The binder covered a largely hydrophobic patch on a cyclic nucleotide-binding protein from Betaproteobacteria, where helices rich in leucine, methionine and phenylalanine met a loop, with acidic residues along the edges.

Target sequence: MHPNRLELLQRMPIFGGIREEALAVLLQRARVAVVPTADYFFRENDPAQSMFVLEAGSVRVIKSWQGRDVELRRLAPGDCFGEMALIDLYPRSASIRAAEDCRALEFGPEDLMHLFEHDMEQFALIQMNLARELSRRLRDTDAKLFRVKMGEAPERPQG

Starting minibinder, 63 residues: NKLEEIDKDELQIYIDRLRRVIADGNGATEKIKKIFRQIRKRFDLDFKVTLVLINIVFAILQQ

The binder's third helix supplied most of the contacts, reaching from the target's L89 loop across M113 to F123, while its second helix lay against target F116, E117 and M120. All structures and outcomes here came from computation, and no affinity was measured. Each design was made from, and compared with, the best so far, called the reference. Edits always name binder residues.

The first design carried N1R/L51I/I54V. N1 had only grazed target L89, whereas L51 had nestled among target L86, P109, L112, M113 and F123, and I54 had rested on M113, F116 and F123. The combination was predicted to diminish binding, and no reliable complex emerged. Reshaping two central side chains may have loosened the fit, but no single edit could be blamed.

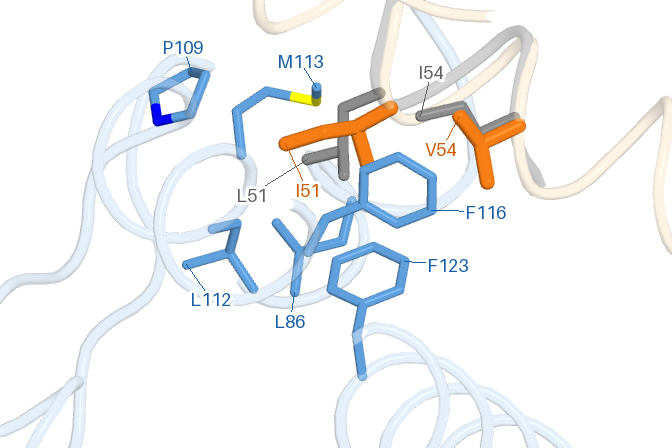
L51I and I54V near target L86, M113 and F123, with old side chains gray, new ones orange and target residues blue. In every panel, a dashed line is a polar contact in that particular model; some don't hold up in repeat predictions, and the text doesn't count them.

K48R replaced a lysine that had hydrogen-bonded to the backbone of target A48 and touched L89 and P109. This edit was predicted to boost binding. Arginine kept those contacts, added hydrogen bonds to the target backbone at A85, D88 and Y90, and formed a salt bridge with D88. Its broad guanidinium group can donate hydrogen bonds in several directions, which probably suited this loop. The design became the reference.

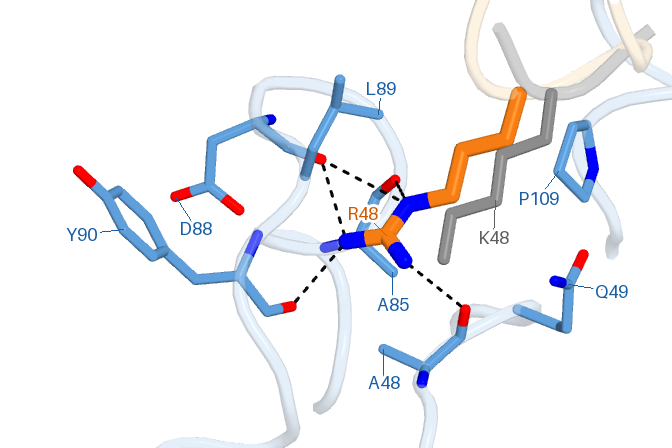
K48R beside target A48, A85, D88 and Y90.

L51R put a charge where leucine had sat among target L86, L112, M113 and F123. It was predicted to be very harmful, and the binder could not be placed with confidence. Burying a charge among hydrophobic side chains was the likely cost.

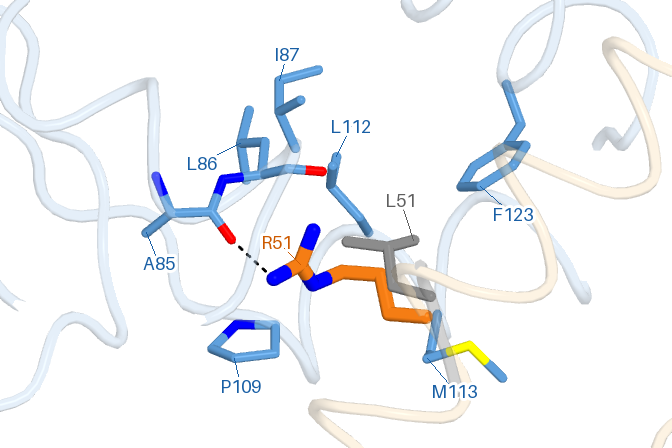
L51R among target L86, L112, M113 and F123.

R48Y exchanged the arginine bonded to the target's A48, A85, D88 and Y90 for tyrosine. Binding was predicted to diminish sharply. There was no dependable model to inspect, but a rigid ring with one hydroxyl presumably could not reproduce arginine's bonds.

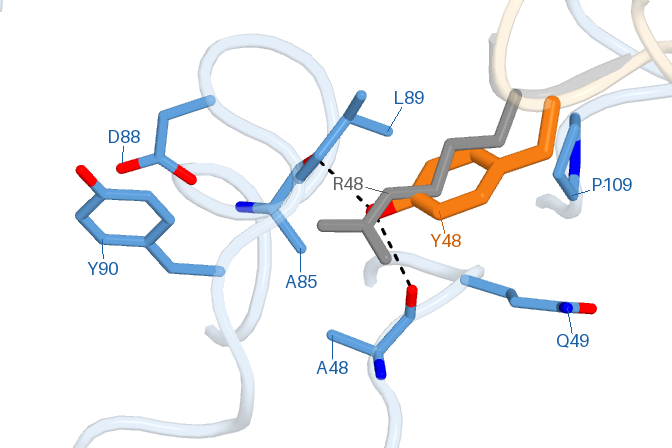
R48Y near target A85, D88 and Y90.

R48L swapped the same loop-binding arginine for leucine and was predicted to be harmful. Leucine touched target L86, L89 and P109 but made no polar contacts. Elsewhere, binder K33 lost contact with target M120, and binder V52 with D88. Hydrophobic packing apparently could not replace the hydrogen bonds.

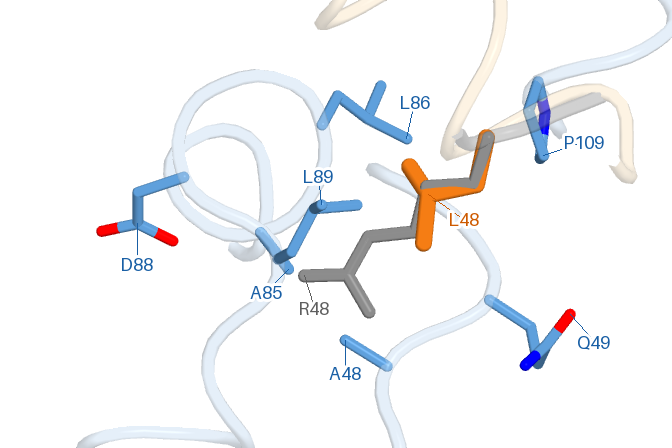
R48L beside target L86, L89 and P109.

With R48I, isoleucine took over from the arginine and its bonds to the target backbone. The edit was predicted to diminish binding greatly, leaving the binder's placement uncertain. Isoleucine lacks side-chain donors, as leucine does, and its branch close to the backbone may have made it more awkward still.

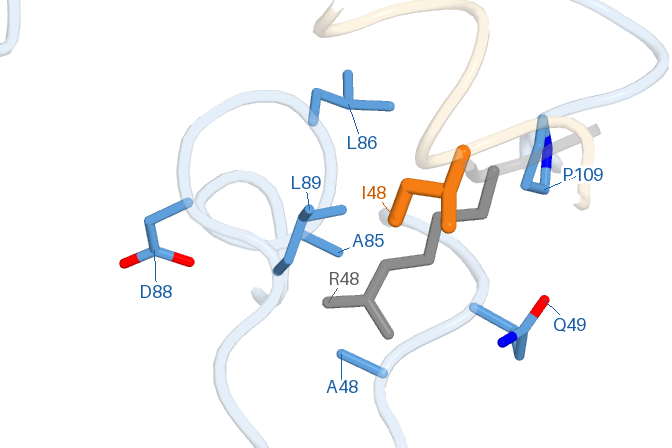
R48I near target A85, L86 and L89.

E4D/N26K/V49E altered two residues with no lasting target contact, along with V49, which had leaned on target L89. Together they were predicted to be helpful. Binder D4 and K26 still made no stable contact, E49 still touched L89, and binder F58 now reached target F123. Tighter packing there may have contributed, although no edit could be credited alone. All three entered the reference.

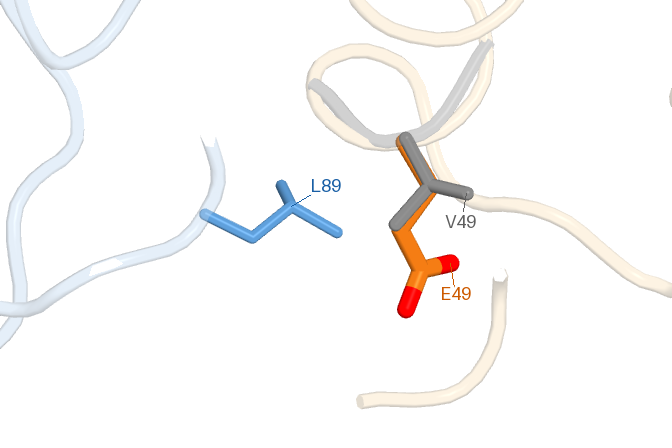
V49E next to target L89.

In T50N/L51W/F58W, the replaced residues had touched target M113 (T50), the hydrophobic cluster around L112 (L51), and F116, M120 and F123 (F58). The set was predicted to be severely harmful and yielded no trustworthy complex. Two tryptophans may have overfilled the interface, though their effects could not be separated from each other or from T50N.

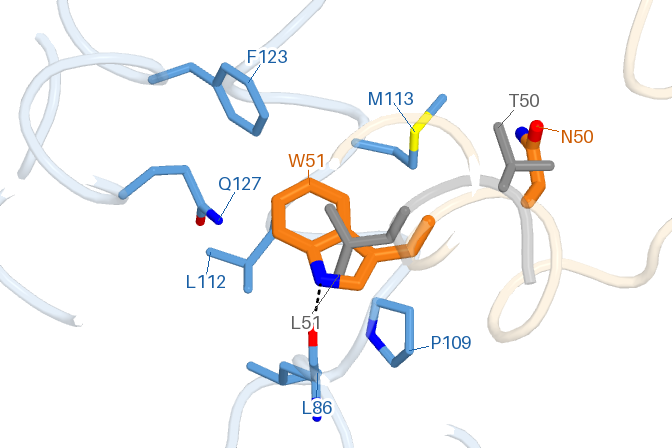
L51W and T50N near target L86, M113 and F123.

R48L was then tried on the updated reference, where arginine still bonded to the target backbone at A48, A85, D88 and Y90, although the salt bridge was absent. Again it was predicted to diminish binding. Leucine met target L86, L89 and P109 as before, while binder V52 traded target D88 for L86. This suggested that the backbone bonds mattered even without the salt bridge.

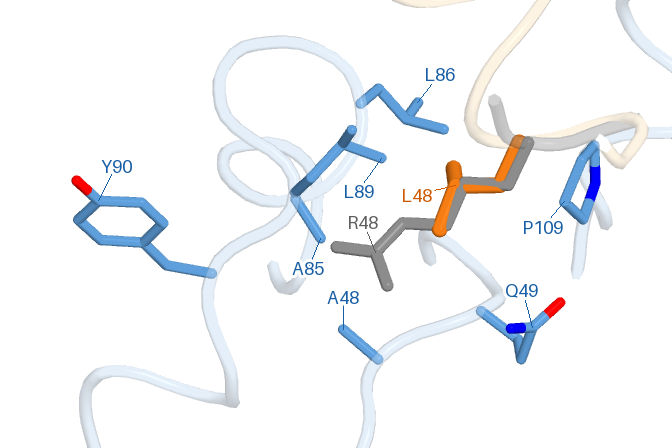
R48L among target A85, L86, L89 and P109.

N55Y replaced an asparagine that had hydrogen-bonded to target Q127 and the backbone of L86. The prediction was that this would be harmful. Tyrosine lay against Q127 without either bond, and binder F58 lost contact with target F116. The larger ring may have disturbed the neighboring packing.

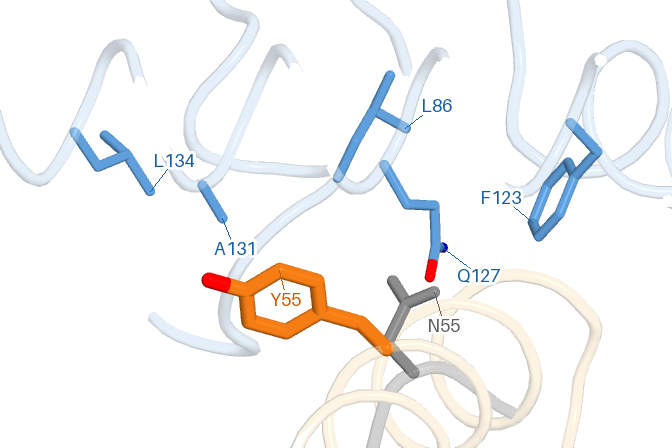
N55Y near target L86, F123 and Q127.

R48K restored the original lysine in place of the arginine spanning the target loop, and was predicted to diminish binding. Lysine touched target A85, L89 and P109 but hydrogen-bonded only to the A48 backbone. Positive charge alone seemed insufficient.

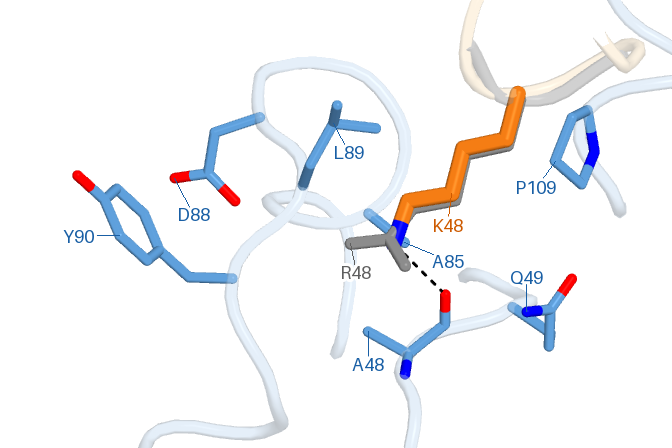
R48K beside target A48, A85, L89 and P109.

N55A trimmed away the amide that had bonded to target L86 and Q127. It was predicted to be harmless, leaving binding about the same, and the reference kept asparagine. Alanine only brushed Q127, and binder I54 and F58 lost contact with target F123. The hydrogen bonds thus appeared dispensable, perhaps because alanine's strong preference for helices offset their loss.

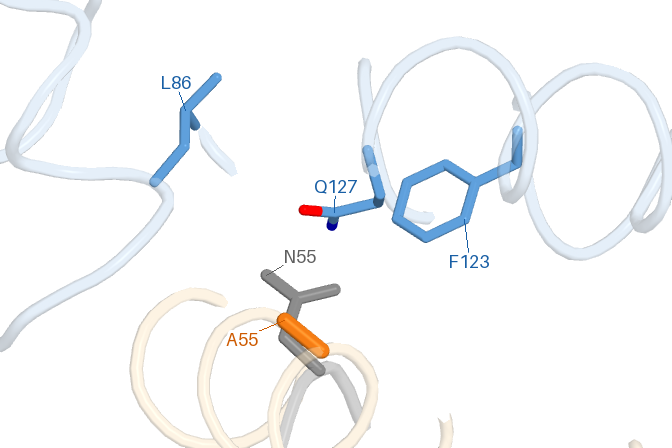
N55A near target L86, F123 and Q127.

F47D substituted aspartate for a phenylalanine lying against target P109, E110 and M113. The change was predicted to boost binding. Aspartate touched the same residues and brought its negative charge close to that of E110, so the contacts did not explain the gain. An aspartate near the start of a helix can stabilize it, which is one possibility. This design became the reference.

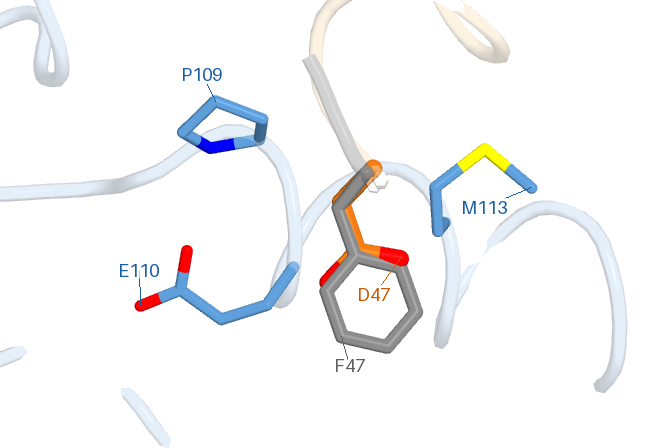
F47D against target P109, E110 and M113.

I54E introduced an acid where isoleucine had contacted target M113, F116 and F123. This was predicted to be strongly harmful. Glutamate still touched M113 and F116 but no longer F123, and its carboxylate probably gave up water without finding a polar partner.

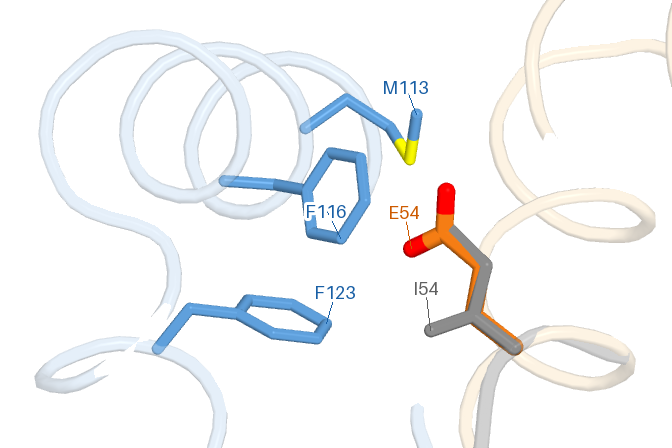
I54E beside target M113, F116 and F123.

R48W placed tryptophan where arginine had bonded to the target backbone at A48, A85, D88 and Y90. Binding was predicted to diminish steeply. The ring touched target Q49, A85, L86, L89 and P109 but made no hydrogen bonds. Binder L51 also lost target L86, and binder I54 and F58 lost F123, suggesting that the extra bulk unsettled the whole helix.

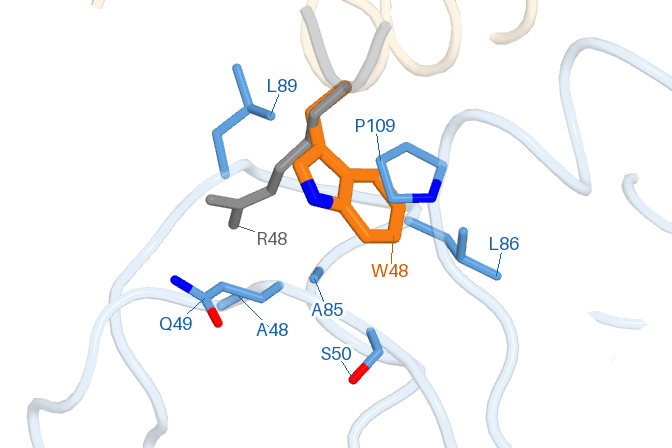
R48W among target Q49, A85, L86 and L89.

N55S shortened the asparagine that linked to target L86 and Q127, an edit predicted to be harmful. Serine made neither hydrogen bond and scarcely reached Q127. Alanine had done the same without penalty, so the difference may lie in serine's poorer fit to a helix or its unpaired hydroxyl.

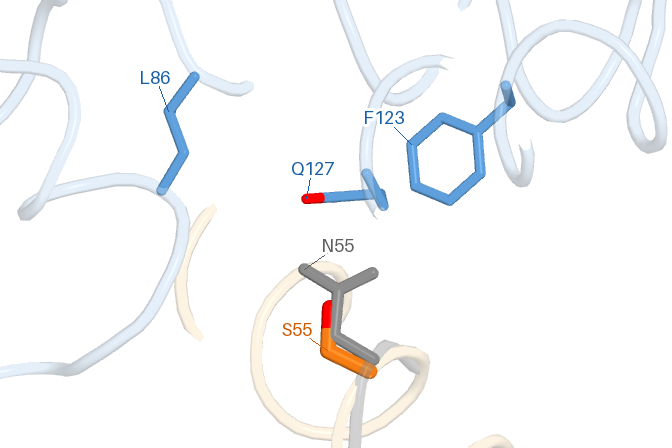
N55S near target L86, F123 and Q127.

Q12E/R37K/R48K changed a glutamine with no regular target contact, the arginine paired with target E117, and the arginine bonded to the target loop. The trio was predicted to diminish binding. Binder E12 remained out of contact, K37 lost the salt bridge, and K48 hydrogen-bonded only to target A48. Because R48K had been unfavorable alone, the cost of the other edits remained unknown.

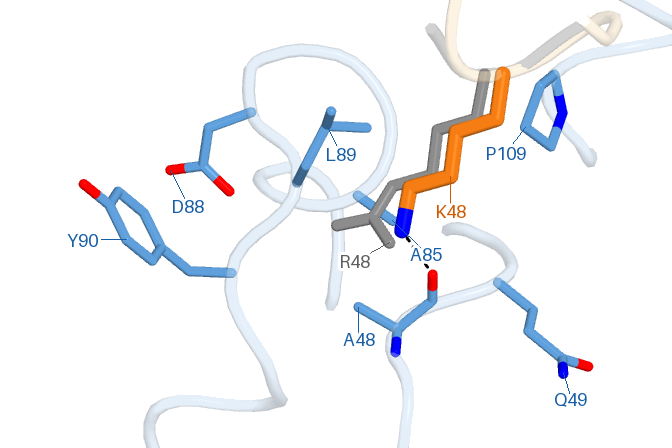
R48K near target A48, D88 and Y90.

N1L replaced the binder's terminal asparagine, which by then rested on target L89. It was predicted to be harmful. Leucine touched both L89 and Y90, and binder R48 regained its salt bridge with target D88. These added contacts left the decline unexplained.

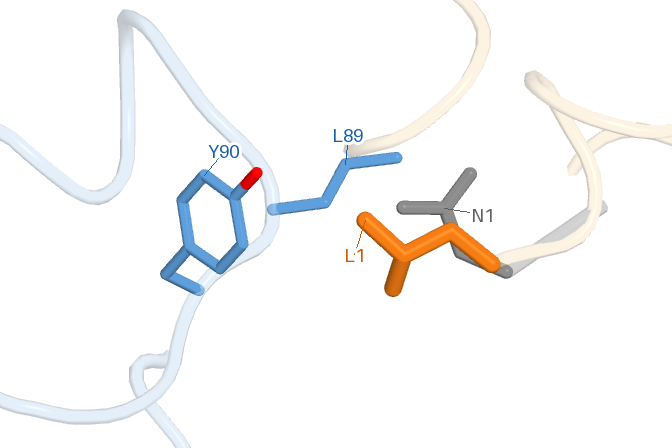
N1L beside target L89 and Y90.

The best design overall was the reference carrying E4D/N26K/F47D/K48R/V49E. It gave a confident modelled interface and was predicted to bind far better than the starting design.

Final sequence: NKLDEIDKDELQIYIDRLRRVIADGKGATEKIKKIFRQIRKRFDLDDRETLVLINIVFAILQQ

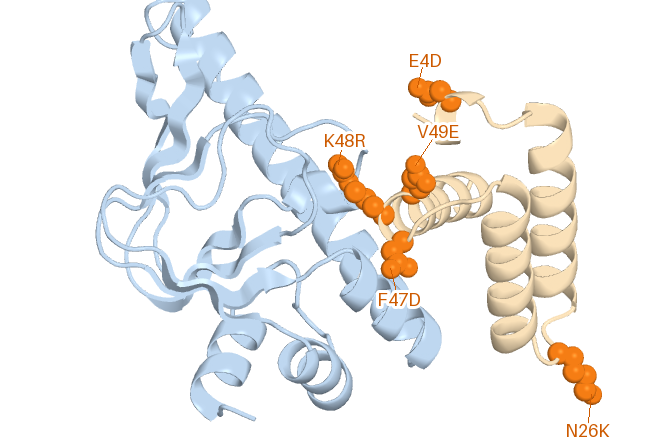
The final complex, with the target pale blue, the binder pale orange and side chains that differ from the start as orange spheres.

For this target, the predictions favored a binder helix with a hydrophobic center and a polar anchor. The anchor was arginine at binder position 48, bonding to the target backbone at A48, A85, D88 and Y90. Lysine and leucine fell short there, and isoleucine, tyrosine and tryptophan fell far short. The center was L51 and I54, on the target surface around M113 and F123, where a charge at either position was very costly. Binder F58 and the second helix covered target F116 and M120, and binder R37 paired with E117, although these were not tested individually.

Around that center, the predictions favored aspartate over phenylalanine at binder position 47, accepted glutamate at 49 as part of a combination, and preferred asparagine or alanine at 55 to serine or tyrosine. They argued against burying charge in the hydrophobic patch, giving up the arginine's backbone bonds, or assuming that more hydrophobic contact would make a better design.